User: Which surface does this 63-residue minibinder cover? Its target is F-box/WD repeat-containing protein sel-10 isoform X1 from Decapoda, possibly a single domain of it.

Target: MPKLEFIKSASEDQKHSEDVEVVRAHGGKLYTGDDEGKVKYKKPSMLALVPKADVETLVLYNERVLTGADDGSVKVWDHELNLMHEFKAHNYAVTDILVVGNNIFTACADCTFSIWDANTFELKRGIEGHEESIRKIITDGKNVFAGDDKGEVRVYSLDGDFAKMYSMVEEVWGLHVEGSRLYTIRDRGLTITEAKGESNKFTVISSTSEGRAPLYVTSDTLAYLDRTGMMVLIHDNTPSSYQLKGQLKGHERIVTALSGMGTFMVSGGWDNKVKLWDVTSFQELGSSDVPGCANGLAVTEDKLVFAAGVGGYVCKLKIS

Starting binder: NIEEIEKMMDILDEKIEELQKLIFEQMNDEDTNDVDYLKSLIYGKRFYEEEFFKYLFELRKLQ

A model of the two together, with the target as the first chain:
Amino acid sequence: MPKLEFIKSASEDQKHSEDVEVVRAHGGKLYTGDDEGKVKYKKPSMLALVPKADVETLVLYNERVLTGADDGSVKVWDHELNLMHEFKAHNYAVTDILVVGNNIFTACADCTFSIWDANTFELKRGIEGHEESIRKIITDGKNVFAGDDKGEVRVYSLDGDFAKMYSMVEEVWGLHVEGSRLYTIRDRGLTITEAKGESNKFTVISSTSEGRAPLYVTSDTLAYLDRTGMMVLIHDNTPSSYQLKGQLKGHERIVTALSGMGTFMVSGGWDNKVKLWDVTSFQELGSSDVPGCANGLAVTEDKLVFAAGVGGYVCKLKIS
Amino acid sequence: NIEEIEKMMDILDEKIEELQKLIFEQMNDEDTNDVDYLKSLIYGKRFYEEEFFKYLFELRKLQ
């Protein structure tokens, strides 16, 4: 039976941290509430104090882990969590990181994204045009798609040349592209659209008002949270069907990150746990404590799991 | 009391879904650019979403 084993955390002096005397405003919308983690940013005009540089995103690149934090910093780790590089990508939160070819894309709460050389970490280009914070940036291998809090999904070449924009009207917290289909999700609501050729137009092919980010999509699986945010719904990813197949039930607080590999899925959230699941049987295979709410999760092909989040931590787990 | 909360949440879900459909119909209408109408639909949907969240919090306190 597969298990999920906690291996280690990055050292305290190398994890993401923020100078406690300096706190910067972060863009976005904030739904006030308790520690359920519903909205992490405010519009810059009425900033909230951010006491630590929480990690917002974690991605894999070759045999490296990249983490982006609320203070605008990016760190590059090896798979043993030795810090290999760091740089200040932005003056505001790095909301997402994408690596395509030799380019690192960093999306920012200040409504911009930047393109960096993946070997030298030198800035190649800064891209403006979004009117609100960018939360997600992805690729289909041909183009780059950036979604923002206004509901715009802007499409760029791999070199950052603007091509077109789709308006989804409301916040894009999660984003996936599959052929001509575009999946967008917010804190409440999933929409799947079909692009109409080369125009900016689309047809809505599926929509639900109960789906919550995060979004995880593979050829076989469409996953997102139920209306409570604590249960993961597993659907097929068959166009015009998207039938519910099962549910992953076990988290005691809102889930904030999903990732996976093959039939394995991992989830993390405000209960400070990372859980391992079998997406075919919907069974929880394992659960490990982590230092804080996991905002970033990734699974390597050799069954390592990296988690990062609230408190600036980065840790390593293993599916054994 | 729990049953009444869940019933209210279901009613709110239906209202939210109806507004979401209207929003996407408005967005896909190439001949209209009524920004004020679209904003009113979004505000209405957000009102019901906020009410739903209040009931969800009440439900968690009872469970």
């Amino acid at each position: 039976m597969p298990k999920l084993e906690f291996i280690k955390s990055a050292s305290e002096d190398q994890k993401h941290s923020e100078d406690v005397e300096v706190v910067r405003a972060h863009g976005g919308k904030l739904y006030t509430g308790d520690d359920e983690g519903k909205v992490k940013y405010k519009k810059p005009s009425m900033l909230a104090l951010v006491p630590k540089a929480d990690v917002e995103t974690l991605v894999l690149y070759n045999e490296r882990v990249l983490t982006g934090a609320d203070d605008g910093s990016v760190k590059v780790w090896d798979h043993e969590l030795n810090l290999m590089h760091e740089f200040k990508a932005h003056n505001y939160a790095v909301t997402d990181i994408l690596v395509v070819g030799n380019n690192i894309f960093t999306a920012c709460a200040d409504c911009t994204f930047s393109i960096w050389d993946a070997n030298t970490f030198e800035l190649k280009r800064g891209i403006e045009g979004h009117e609100e914070s960018i939360r997600k940036i992805i690729t289909d291998g041909k183009n780059v798609f950036a979604g923002d809090d206004k509901g715009e999904v802007r499409v760029y070449s791999l070199d950052g040349d603007f091509a077109k924009m789709y308006s989804m009207v409301e916040e894009v917290w999660g984003l996936h592209v599959e052929g001509s289909r575009l999946y967008t999700i917010r804190d409440r609501g999933l929409t799947i659209t079909e692009a109409k050729g080369e125009s900016n137009k689309f047809t809505v092919i599926s929509s639900t008002s109960e789906g919550r980010a995060p979004l995880y999509v593979t050829s076989d699986t469409l996953a997102y949270l139920d209306r409570t945010g604590m249960m993961v719904l597993i659907h097929d990813n068959t166009p015009s069907s998207y039938q519910l197949k099962g549910q992953l039930k076990g988290h005691e607080r809102i889930v904030t990150a999903l990732s996976g590999m093959g039939t394995f899925m991992v989830s993390g959230g405000w209960d400070n746990k990372v859980k391992l699941w079998d997406v075919t049987s919907f069974q929880e295979l394992g659960s490990s404590d982590v230092p804080g709410c996991a905002n970033g999760l990734a699974v390597t092909e050799d069954k390592l799991v990296f988690a990062a989040g609230v408190g600036g931590y980065v840790c390593k787990l293993k599916i054994s | 009391n729990i049953e009444e909360i869940e019933k209210m949440m279901d009613i709110l879900d239906e209202k939210i879904e109806e507004l979401q459909k209207l929003i996407f119909e408005q967005m896909n209408d190439e001949d209209t650019n009524d920004v004020d109408y679209l904003k009113s639909l979004i505000y209405g949907k957000r009102f019901y979403e906020e009410e739903f969240f209040k009931y969800l919090f009440e439900l968690r306190k009872l469970q």

Model: It covers a set of strands and the charged loops beside them. Binder helix 1 runs from target R227 and R188, past S207, to a hydrophobic patch around V169, F202 and V204. Helix 2 reaches from target V169 across E170, E171 and R186 to M230. All structures and binding effects discussed here are inferred by computation, not observed in experiments.

User: What do D13H, Q20H and N28Y do together?

Model: This mutant is predicted to bind much more weakly than the start. Binder D13 originally forms salt bridges with target R188 and R227, Q20 hydrogen-bonds to target S207 and the T208 backbone, and N28 grazes the hydrophobic patch. Losing the aspartate's charge may hurt, but the mutant cannot be placed reliably, and no substitution can be blamed individually.

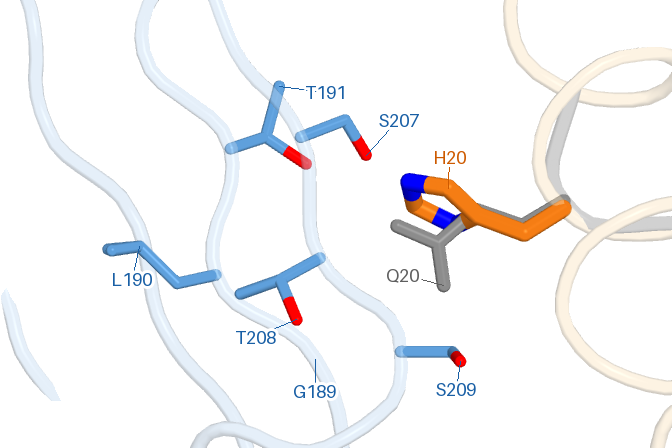
Q20H overlaid on the earlier pose near target S207, T208 and S209, with the old side chain gray, the new one orange and target residues blue. The close-ups each come from a single predicted structure, whose polar contacts are dashed; the text follows the consensus of the predictions, so the two can differ.

User: What about R46E in helix 2?

Model: It is predicted to destabilize the complex. Binder R46 pairs with target E170 and E171, which would probably repel a glutamate, although the mutant's position is uncertain.

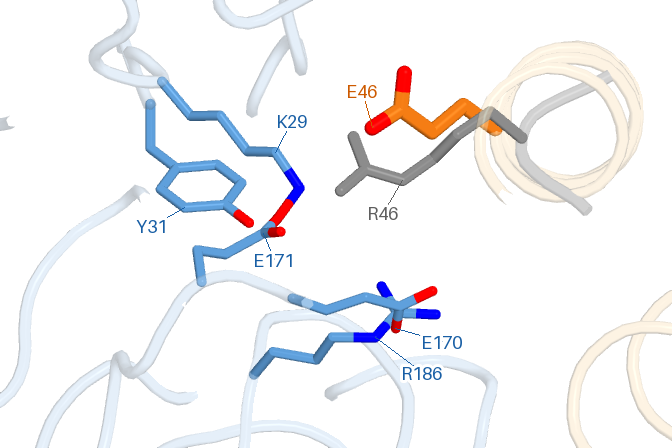
R46E beside target E170, E171 and R186.

User: And I16W with L38R?

Model: Much weaker binding is predicted, so the start remains the current lead. Binder I16 lightly brushes target R188 and S209, while L38 rests against target V169. Tryptophan might crowd its site, and arginine might suit a nonpolar neighbour poorly, but there is no dependable pose to check either idea.

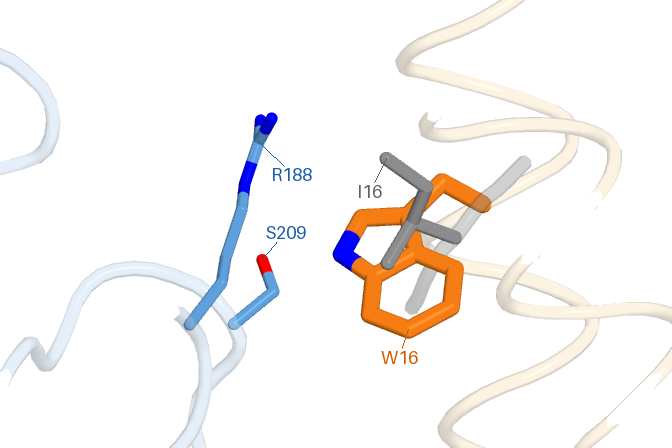
I16W near target R188 and S209.

User: How does F24V fare?

Model: It is predicted to bind much more tightly and becomes the current lead. On helix 1, phenylalanine contacts target T191 and V204, whereas valine contacts only V204. The contacts alone don't explain the gain; perhaps the smaller side chain lets the helix settle better against the strands.

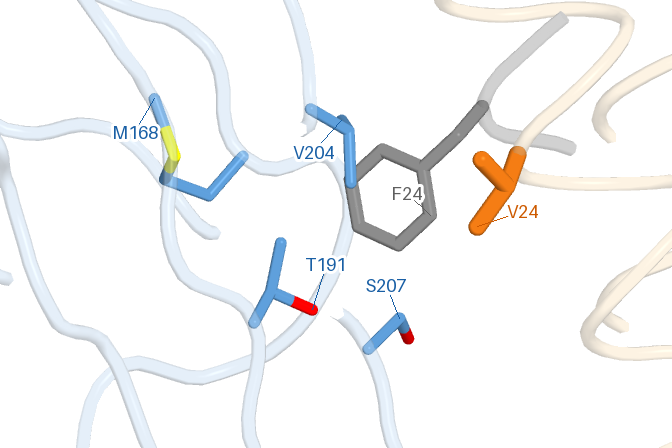
F24V with target M168, T191, V204 and S207.

User: With V24 in place, what do E30Q and K61L do?

Model: Predicted binding is essentially unchanged, and neither is kept. In the current lead, the binder's loop residue E30 pairs with target K196. Glutamine instead touches target K201 and hydrogen-bonds to the F202 backbone, while binder D31 gains a salt bridge to K201, plausibly an even trade. Binder position 61 makes no lasting contact either way.

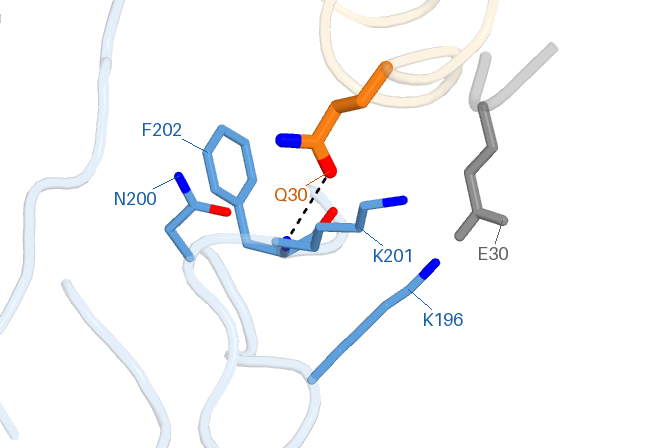
E30Q near target K196, K201 and F202.

User: What happens with F53D and F57A?

Model: The pair is predicted to stabilize the complex, and both carry forward. On helix 2, F53 has no steady partner, but aspartate forms a salt bridge with target R212, despite lying near target D187. Alanine at 57 gives up only a faint touch on target D34. Elsewhere, binder Q20 gains a hydrogen bond to target R186 as binder E49 loses its bridge there. The new charge pair may help, though neither substitution is tested alone.

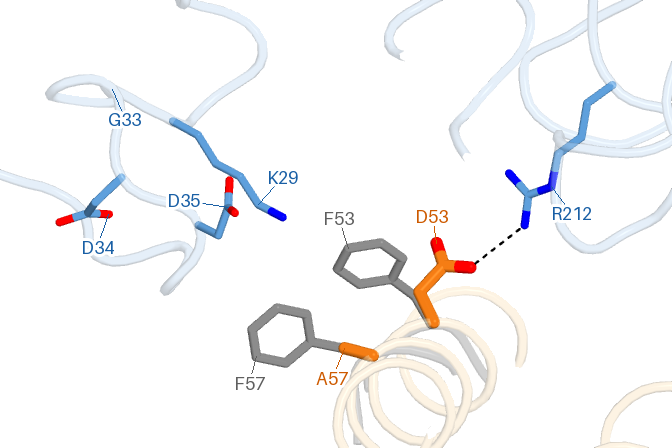
F53D and F57A with target D34, D35 and R212.

User: How about E17S plus E49R?

Model: This mutant is predicted to bind more weakly than the current lead. Serine loses binder E17's hydrogen bonds to target S209. Arginine at 49 pairs with target E170 but sits against the like-charged R188. The binder also shifts, and its M27 leaves target M168 and V169, so the losses seem to outweigh the new contacts.

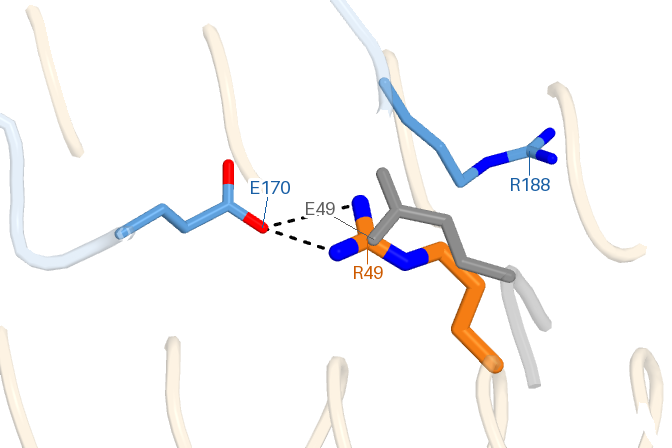
E49R with target E170 and R188.

User: What if D10A, E49D and F52L are combined?

Model: They are predicted to destabilize the complex greatly. Alanine removes binder D10's salt bridge to target R227, although leucine at 52 still contacts that arginine. Binder D49 and D53 now pair with target R188, while binder D13 loses it and binder R46 loses target E170. The original charge network may matter more than its replacement.

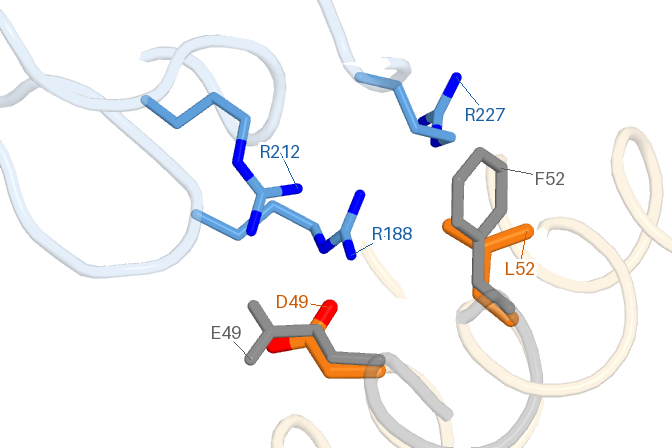
F52L and E49D near target R188, R212 and R227.

User: And F52L with R60A?

Model: Weaker binding is predicted. Binder F52 lies against target R227, whereas leucine here only skims R188 and R227; a flat ring may suit arginine better. Alanine loses binder R60's contacts with target I254 and the T228 backbone. The bridges from binder D10 to target R227 and from binder D13 to target R188 also disappear, leaving several possible causes.

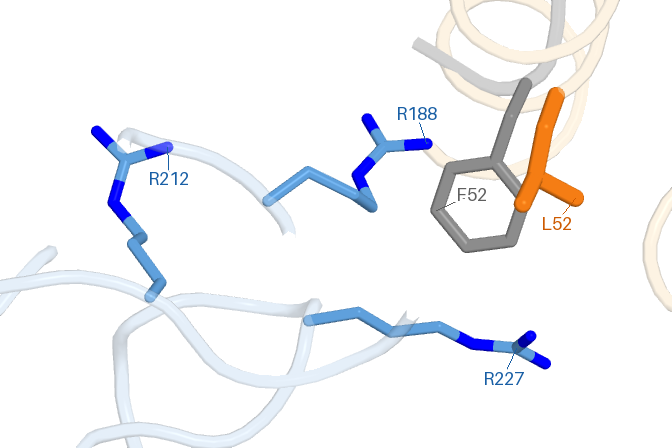
F52L beside target R188, R212 and R227.

User: What comes of E17Q and K45L?

Model: The mutant is predicted to bind far more weakly. Glutamine fails to keep binder E17's hydrogen bonds to target S209, and leucine cannot replace binder K45's salt bridge to target E170. Removing a positive charge near target R186 apparently does not compensate.

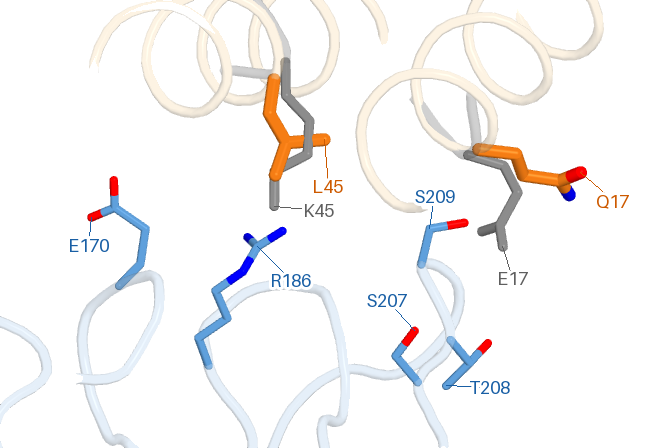
K45L and E17Q with target E170, R186 and S209.

User: How do V24N and N28Y compare with the current lead?

Model: They are predicted to destabilize the complex substantially. Binder V24 and N28 both nestle against target V204, and N28 hydrogen-bonds to its backbone. Asparagine at 24 turns to target S207, which binder Q20 loses, while tyrosine reaches target K196 and T203. Binder M27 leaves V204 too, suggesting that new polar contacts are a poor exchange for covering this valine.

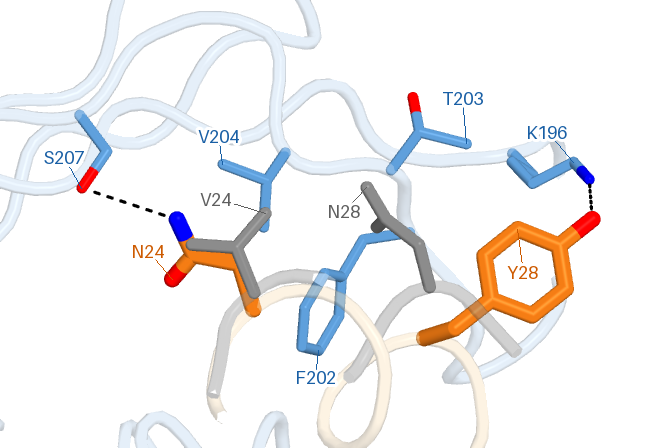
N28Y and V24N near target K196, T203, V204 and S207.

User: What does E50I do?

Model: It leaves predicted binding about the same and is not kept. Neither side chain at this helix 2 position engages the target consistently, which fits the neutral result.

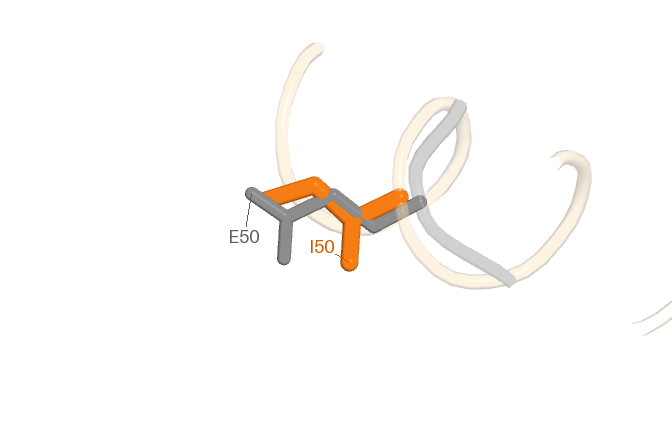
E50I, with no target residue close enough to draw.

User: What about Q20H, K54Q and R60L?

Model: This mutant is predicted to bind more tightly, and all three enter the current lead. Histidine keeps the hydrogen bond to target S207, loses the one to R186, and lies against T208 and S209. Leucine at 60 exchanges target T228 and I254 for M230, a suitable nonpolar partner. Position 54 has no steady contact before or after. Binder I16, L38 and E49 also gain contacts with target R188, V169 and R186, respectively. This mutant alone cannot assign the credit.

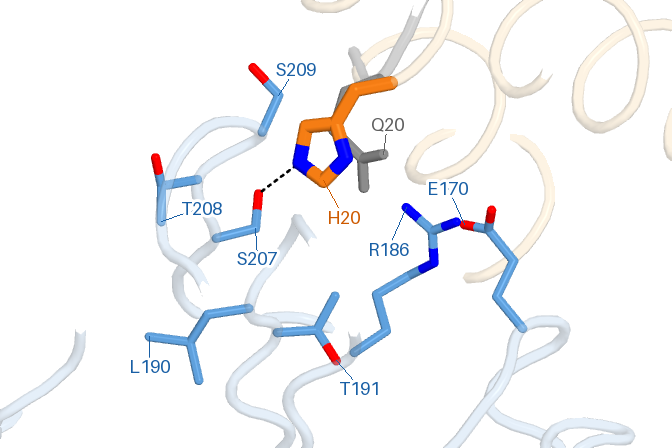
Q20H with target R186, S207, T208 and S209.

User: And H20Q together with A57D?

Model: Predicted binding holds roughly level, so the current lead stands. Glutamine retains target S207 and S209 but not T208, and aspartate loses binder A57's marginal touch on target K38. Unless A57D masks a loss, histidine is probably not essential to the preceding gain.

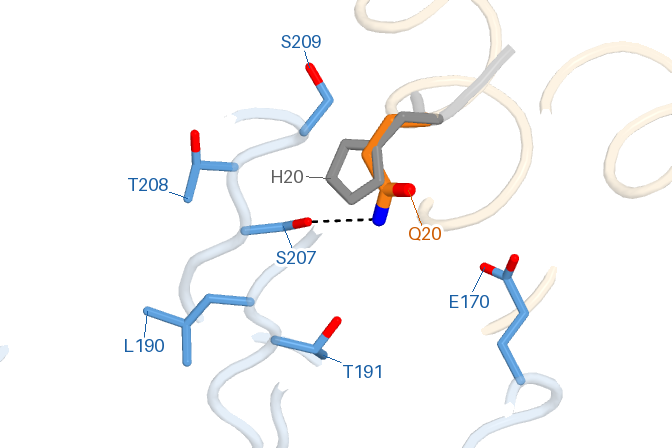
H20Q near target S207, T208 and S209.

User: Which design comes out best overall?

Model: The one carrying Q20H, F24V, F53D, K54Q, F57A and R60L, which is predicted to bind much more tightly than the start.

Final binder: NIEEIEKMMDILDEKIEELHKLIVEQMNDEDTNDVDYLKSLIYGKRFYEEEFDQYLAELLKLQ

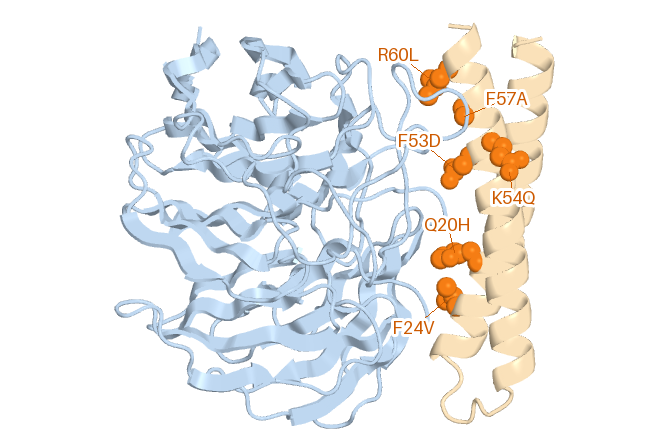
The whole final complex, with the target pale blue, the binder pale orange and side chains that differ from the start as orange spheres.

User: What does this target want from a binder?

Model: Over the strands, the predictions favor compact nonpolar contact. The clearest evidence is valine rather than phenylalanine at binder position 24, against target V204. Binder M27 and N28 help cover that residue, while binder L38 and I42 cover target V169. Beside this patch, hydrogen-bonding side chains are favored: histidine or glutamine at 20 for target S207, and glutamate at 17 for target S209.

Along the loops, the predictions favor complementary charge. Acidic binder residues at 10, 13, 49 and 53 meet target R227, R188, R186 and R212, and basic ones at 45 and 46 meet target E170 and E171. Binder F52, L56 and L60 add nonpolar contact with target R227, T228 and M230, whereas positions 50 and 61 appear tolerant.

The predictions argue against an acid at binder position 46. They also disfavor mutants that strip charge from 10, 13, 17 or 45, put arginine at 38 or 49, add bulky aromatics at 16 or 28, make 24 polar, or replace the ring at 52. Those warnings come from combined substitutions, so each is less certain on its own.